# Minibinder recognition of an RNA methyltransferase domain

The target, an RNA 2-O ribose methyltransferase substrate binding domain-containing protein from Spirochaetota: MQTSASDLKFYASLHQRKARLESGLFLAEGRKLVEEGLKSGCPCPVVFVREGFYGQYEDCDALLSQAPAALLAQKDFDKLCATEHPQGLIAAFAWKGLMADEPRASLLPALYSISDPRNMGTITRSADWFGFTELLLDEGCVDPFNGKAVRSSMGSVFRTRYIIRPDLASALIELKSRYRVVVADLNGRDYREFRGCPPSIFVFSNEARGPSDALLALADDVATIPGAGRAESLSVAIAASVMMAALS

The starting 72-residue minibinder: DIEEAAEELEERMEDAAELDLGDADDLAEFLNEAGDIFFDDLDDFDDDDDDYFEAEFDLFDYFLEILQEYLS

In silico complex, binder last:
Amino acid sequence: MQTSASDLKFYASLHQRKARLESGLFLAEGRKLVEEGLKSGCPCPVVFVREGFYGQYEDCDALLSQAPAALLAQKDFDKLCATEHPQGLIAAFAWKGLMADEPRASLLPALYSISDPRNMGTITRSADWFGFTELLLDEGCVDPFNGKAVRSSMGSVFRTRYIIRPDLASALIELKSRYRVVVADLNGRDYREFRGCPPSIFVFSNEARGPSDALLALADDVATIPGAGRAESLSVAIAASVMMAALS
Amino acid sequence: DIEEAAEELEERMEDAAELDLGDADDLAEFLNEAGDIFFDDLDDFDDDDDDYFEAEFDLFDYFLEILQEYLS
Repeated sequence: MQTSASDLKFYASLHQRKARLESGLFLAEGRKLVEEGLKSGCPCPVVFVREGFYGQYEDCDALLSQAPAALLAQKDFDKLCATEHPQGLIAAFAWKGLMADEPRASLLPALYSISDPRNMGTITRSADWFGFTELLLDEGCVDPFNGKAVRSSMGSVFRTRYIIRPDLASALIELKSRYRVVVADLNGRDYREFRGCPPSIFVFSNEARGPSDALLALADDVATIPGAGRAESLSVAIAASVMMAALS
Repeated sequence: DIEEAAEELEERMEDAAELDLGDADDLAEFLNEAGDIFFDDLDDFDDDDDDYFEAEFDLFDYFLEILQEYLS
């Protein structure tokens, strides 16, 4: 497959959210992520392979032999990469099939304005690990298809249904007919009391701000990890992992 | 170097996991150690190397295995 200069410019632009939204594509960099994406069946218009990559990973080479691979000289390949020491593999995948309009799951993690892409990715990984197939996001969240979020998801992004709404409080008002709303925060009930709960949305909030007053006013309950004390800030990714483990 | 650091962090996590994770104080101690590992100590090694990220991924999956064993 031949790759033009304008094609390279286009694919490099996918590091920017606007280009991802307009094209319906995102980038996954590195052997593990590209393998996970290809195995998932997510539509993949191209896999860019740096000269010299083949011959290092037999399983990967076999997978690439059936993919739309395009070989690039290092100079051109480097224009696509976000990392300083790339393995030599980066691919474009379509995100539209990973989106949903309405939740189907009985237990639905919801992310309020999670702006750190590492937190987004690791929460996506934890949700996948514990069998939570859907995530509800507001538009204050970092784009889950941001390259760093994709990398931090360890491939779980390809197995997740994302429901993104402009405003979480408004979305929750609509969803309360189907779900109880449980906000993760301090000074609530022990999180383990929510095992075996009726259909529920568990809200995990921005580390700097916590849940908004609107979210707290909507909450049917507040779930707390005992011992997570005010003096010691627990990462939202760790907190979400703990709660999802207990609820799974 | 990075492999040695990952082994040290895995050992710290194994030691912390020997706590009684059903007890709230012991769970909090384990989670503080995990937070230090993933968001303080590993940040010092963040050099955008894909092999480094693969080691970090294995360690996070190990953390999830511990949670699954003791909490789910």

The binder presented its second and third helices, and the loop between them, to several target helices and loops. The site included aromatic residues (Trp129, Phe130), aliphatic ones (Met154, Leu234, Ile238, Val242) and basic ones (Lys32, Arg118, Arg125, Arg151). All structures and outcomes here were computed, and none was tested in the laboratory.

## G35Q

The modelled interface improved with G35Q. Binder Gly35 had made no persistent contact, whereas glutamine lay against target Leu234, Ser235 and Ile238 and hydrogen-bonded to the backbone of Ser233 and Ser235 and to the Ser235 side chain. Its amide probably satisfied polar groups that glycine could not reach. This mutant became the current lead.

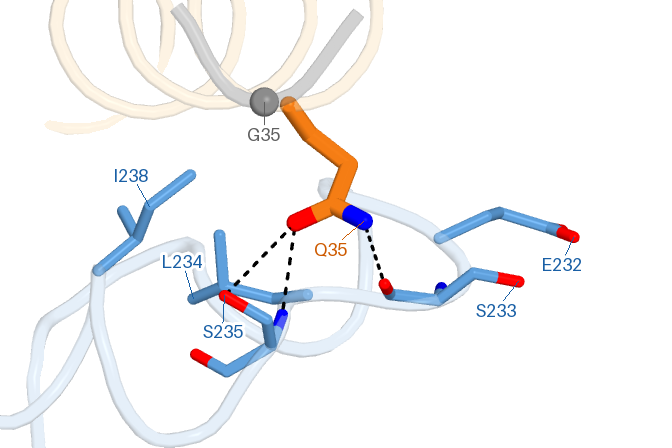
G35Q beside target Ser233, Leu234, Ser235 and Ile238, with the old side chain gray, the new one orange and target residues blue. Only one of the repeated predictions is pictured each time, with dashes for its possible hydrogen bonds; the discussion ignores those that don't recur across predictions.

## F53D

F53D left the modelled interface essentially unchanged. In helix 3, Phe53 had rested against target Arg151, while aspartate only grazed target Lys148. The ring appeared dispensable, but the swap was not kept.

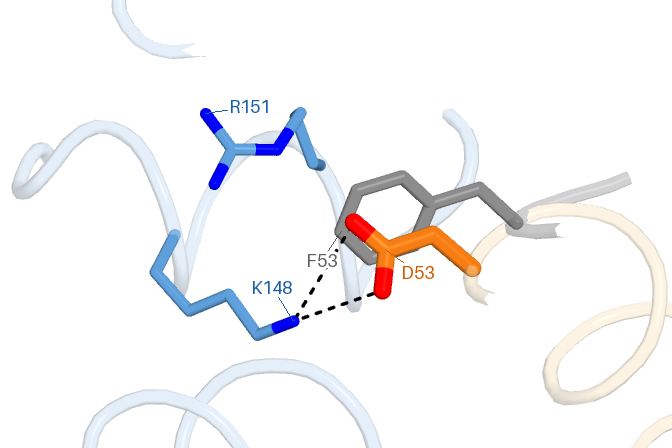
F53D with target Lys148 and Arg151.

## F57E

Little changed overall with F57E. The binder's phenylalanine had touched target Arg151, Ser152 and Met154. Glutamate retained Met154 and formed salt bridges with target Lys32 and Arg125, perhaps making up in charge pairing what it lost in packing. The current lead stood.

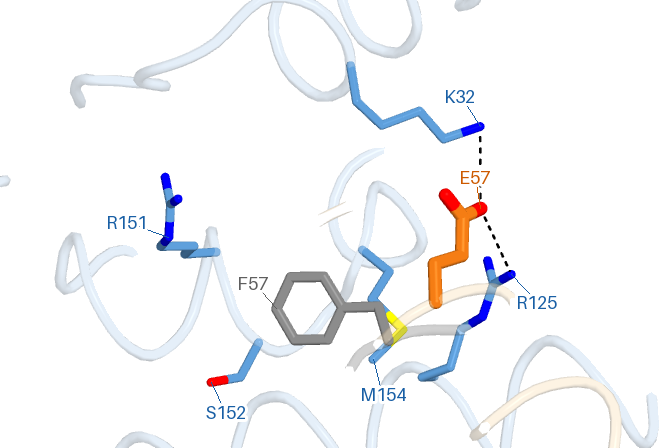
F57E among target Lys32, Arg125, Arg151 and Met154.

## D43Y

With D43Y, the modelled interface held steady. At the end of helix 2, a salt bridge to target Arg118 gave way to tyrosine packing against the same residue. Neither interaction seemed preferable, and Asp43 stayed.

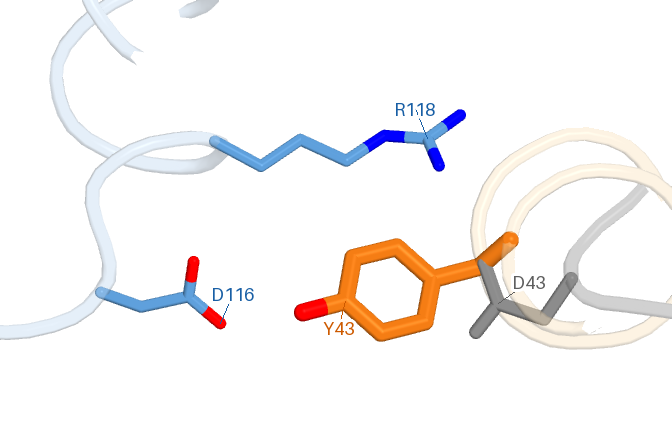
D43Y near target Asp116 and Arg118.

## F60H + L67F

The modelled interface deteriorated sharply under F60H + L67F, and the pair was dropped. Both helix 3 positions kept their target partners: Thr122 and Arg125 for residue 60, Ser241 and Val242 for residue 67. Helix 2 lost contacts with target Pro226 and Val242. Histidine's polarity or phenylalanine's bulk may have disturbed the fit, but the contacts did not settle the cause.

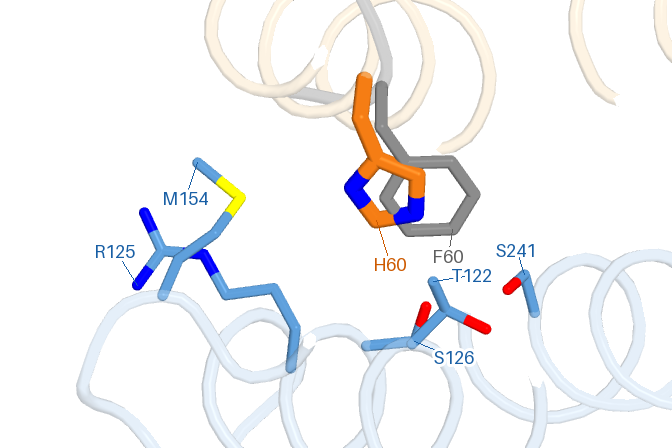
F60H beside target Thr122, Arg125 and Met154.

## A24I + F63I + L64Q + L67E

A24I + F63I + L64Q + L67E caused a severe deterioration, and the mutant was discarded. It could not be placed reliably on the target, so its contacts were unknown. Previously, binder Ala24 had met target Pro226 and Phe63 had met Ile238, while Leu64 and Leu67 covered a patch including Trp129, Phe130 and Val242. Burying an amide and a carboxylate there would plausibly be costly, although no swap was isolated.

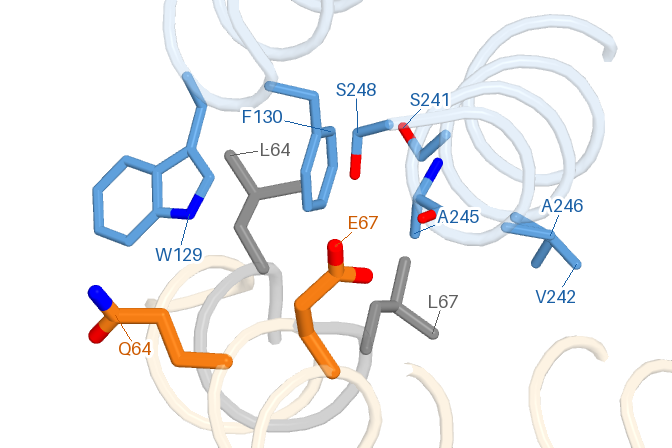
L64Q and L67E laid onto the earlier design's pose, near target Trp129, Phe130, Ser241 and Val242.

## D25N + Q35M + L42F + D61Q

For D25N + Q35M + L42F + D61Q, the modelled interface deteriorated. Binder Met35 touched only target Ile238 and lacked glutamine's hydrogen bonds, a likely contributor. Asn25 traded a salt bridge with target Arg230 for a hydrogen bond to the Gly227 backbone. Gln61 hydrogen-bonded to target Arg125 in place of a salt bridge, and residue 42 had no lasting contact in either form. The mutant was set aside.

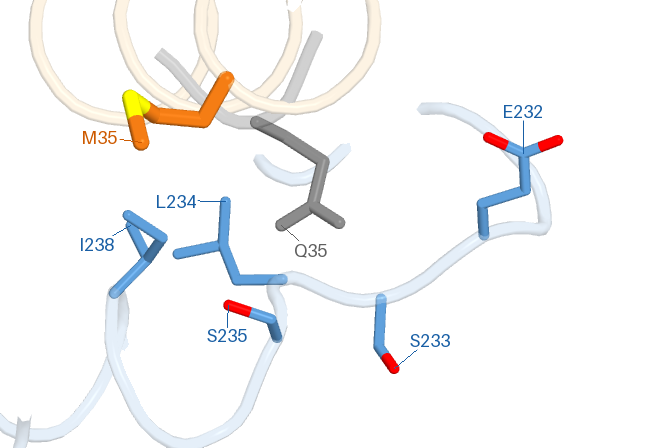
Q35M beside target Ser233, Leu234, Ser235 and Ile238.

## A24P + D61N

A24P + D61N improved the modelled interface and became the current lead. Like alanine, binder Pro24 sat against target Pro226, and it may have stiffened the start of helix 2. Asn61 stayed against target Trp129 and exchanged the Arg125 salt bridge for a hydrogen bond. The binder's loop also gained contacts with target His85. Neither swap could be credited alone.

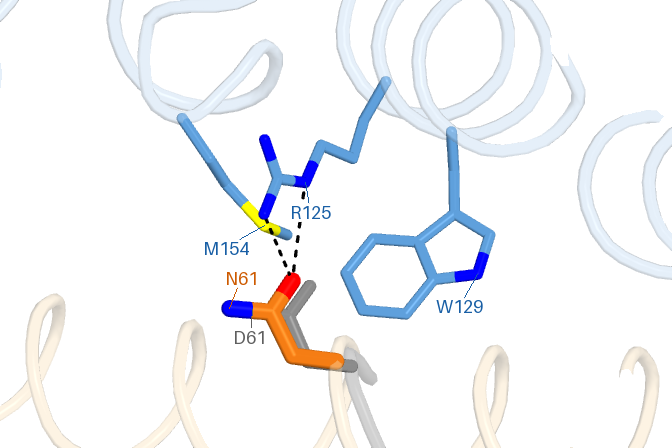
D61N with target Arg125, Trp129 and Met154.

## A28Y + F57E + E65S

The modelled interface improved with A28Y + F57E + E65S, and all were carried forward. Binder Ala28 had scarcely reached the target, but tyrosine lay along Gly227 and Leu234 and hydrogen-bonded to the Glu232 backbone. Glu57 paired with target Lys32 and kept Met154, while Ser65 largely withdrew from target Trp129. Since F57E alone had been neutral, the added tyrosine surface was a plausible, though unproven, source of the gain.

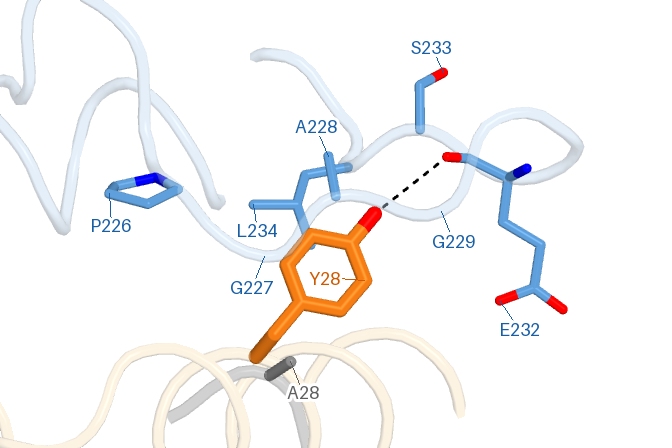
A28Y beside target Gly227, Glu232 and Leu234.

## D48L + N61Y + S65A

D48L + N61Y + S65A made the modelled interface deteriorate, so the current lead remained. In the binder's loop, Leu48 gave up aspartate's contacts with target Thr83 and Glu84 and merely brushed His85. Tyr61 kept target Trp129 but lost the hydrogen bond to Arg125, and residue 65 stayed marginal. The lost contacts may have outweighed the removal of a negative charge near Glu84.

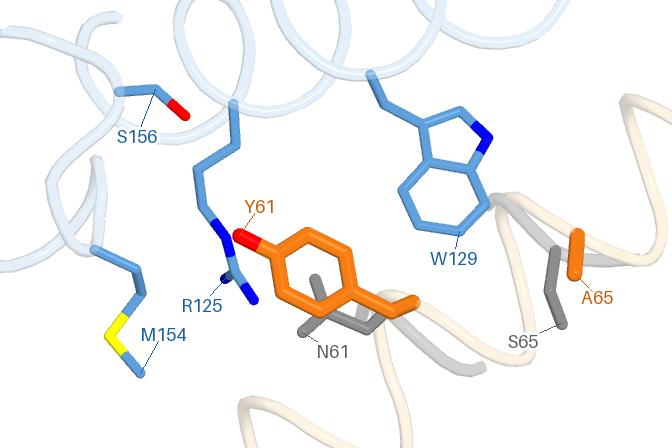
N61Y and S65A near target Arg125 and Trp129.

## P24Y + F53L + E56R

No net change followed P24Y + F53L + E56R. Binder Tyr24 kept target Pro226 and added hydrogen bonds to Asp190 and Arg192. However, Leu53 made only slight contact with target Arg151, and Arg56 replaced a salt bridge to target Arg118 with an encounter between like charges. Gains and losses may have cancelled, and none of the swaps was retained.

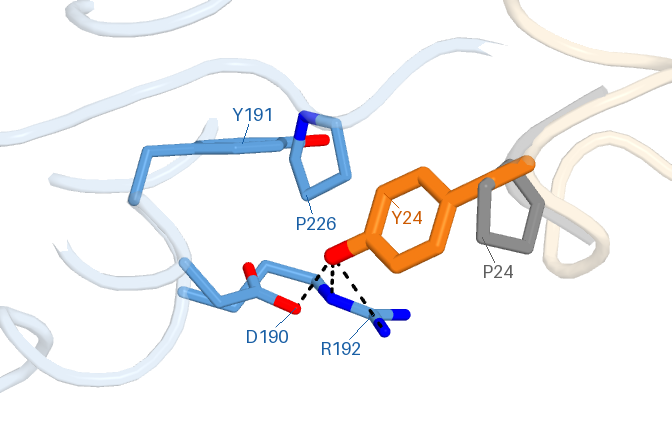
P24Y among target Asp190, Arg192 and Pro226.

## D25N + L31A + F53D + E56F

An improvement in the modelled interface came with D25N + L31A + F53D + E56F, which became the current lead. Binder Phe56 abandoned the salt bridge to target Arg118 and settled against Thr122 and Met154. Asp53 now formed a salt bridge with target Arg151, as did binder Asp48. Ala31 kept target Leu234 but released Ile238 and Val242, and residue 25 remained peripheral.

F53D had been neutral on its own in an earlier design, so any benefit probably depended on its neighbours. With glutamate gone from position 56, the acidic residues may have found better partners.

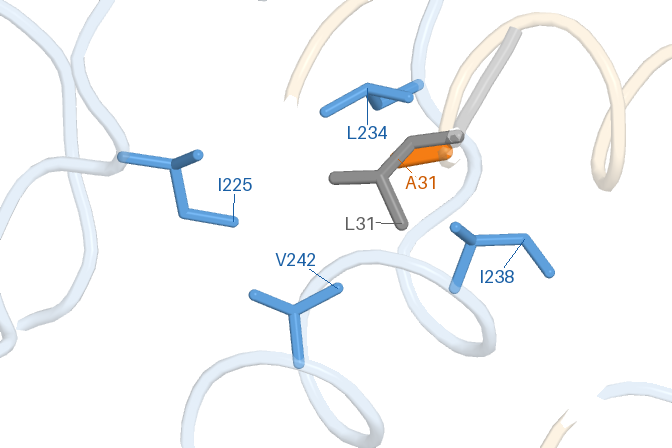
L31A facing target Leu234, Ile238 and Val242.

## L27W + D50L + F63T + S72M

With L27W + D50L + F63T + S72M, the modelled interface deteriorated greatly, and the mutant was rejected. Binder Thr63 lost phenylalanine's packing against target Ile238 and Ser241, possibly leaving a cavity. Met72 touched target Phe130, Ala245 and Ser248 but forfeited serine's hydrogen bonds to the latter two. Trp27 hydrogen-bonded to target Tyr191, which leucine had simply touched, and Leu50 added target Thr83 to its Gln87 contact. These gains evidently did not compensate.

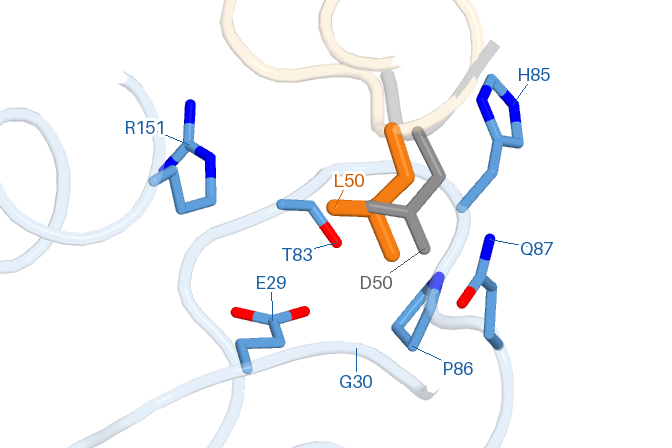
D50L near target Thr83, His85 and Gln87.

## A31I + E57K + S65P

A large deterioration followed A31I + E57K + S65P, and the current lead was kept. Binder Ile31 reached target Val242 as well as Leu234, much as the earlier leucine had. Lys57 kept target Met154 but lost the Lys32 salt bridge, bringing positive charge into a basic region. Pro65 touched target Trp129, yet proline within a helix removes a backbone hydrogen bond. Charge reversal and helix distortion were both plausible causes.

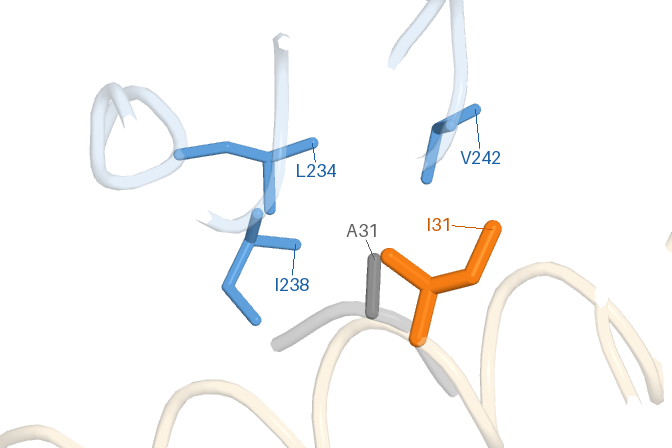
A31I facing target Leu234, Ile238 and Val242.

## E57Y + N61W + F63Y

The modelled interface deteriorated with E57Y + N61W + F63Y, and these swaps were dropped. Binder Tyr57 kept target Lys32 and Met154 but exchanged its salt bridge for a hydrogen bond to the Arg151 backbone. Tyr63 preserved its packing and added a hydrogen bond to target Ser241. Trp61 touched target Trp129 but, like Tyr61 before it, lost the bond to Arg125, a possible shared weakness.

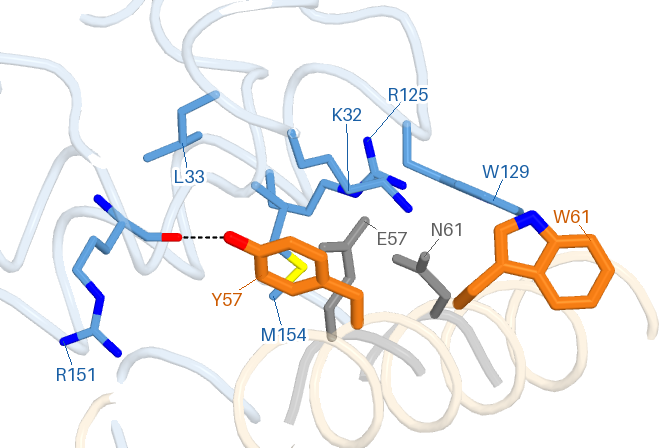
E57Y and N61W with target Lys32, Arg125, Trp129 and Arg151.

## The final design

The best design combined A24P + D25N + A28Y + L31A + G35Q + F53D + E56F + F57E + D61N + E65S. Its modelled interface was confidently predicted and greatly improved over the start.

Final sequence: DIEEAAEELEERMEDAAELDLGDPNDLYEFANEAQDIFFDDLDDFDDDDDDYDEAFEDLFNYFLSILQEYLS

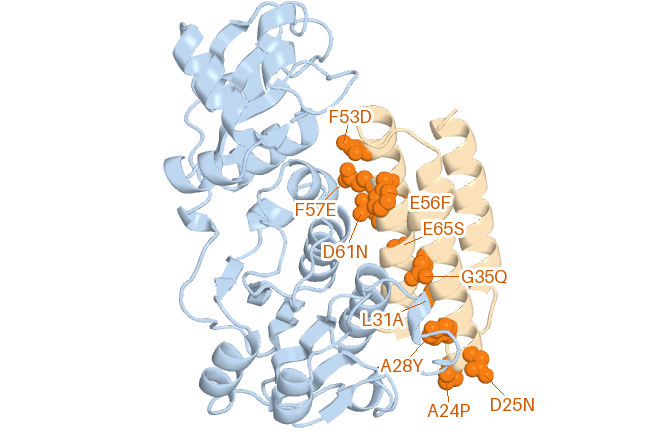
The whole final complex, with the target pale blue, the binder pale orange and side chains that differ from the start as orange spheres.

## What the target wants from a binder

The predictions favored a hydrophobic face on helix 3. Binder Phe56 and Phe60 covered target Thr122 and Met154, while Phe63, Leu64, Leu67 and Leu71 spanned Trp129, Phe130, Ile238 and Val242. On helix 2, they favored Gln35 for hydrogen bonding at target Ser235, the only gain isolated to one swap. Within combinations, they also favored Pro24 against target Pro226 and Tyr28 along Gly227 and Leu234, and alanine sufficed at position 31.

Around this core, the favored pattern placed binder carboxylates at 48 and 53 near target Arg151 and at 57 near Lys32. It also included a small polar partner for target Arg125 at 61 and a hydrogen-bonding serine at 72. The predictions disfavored mutants with polar replacements at 60, 63, 64 or 67, methionine at 35, lysine at 57, large aromatics at 61 or proline at 65, although each of these was tested only alongside other swaps.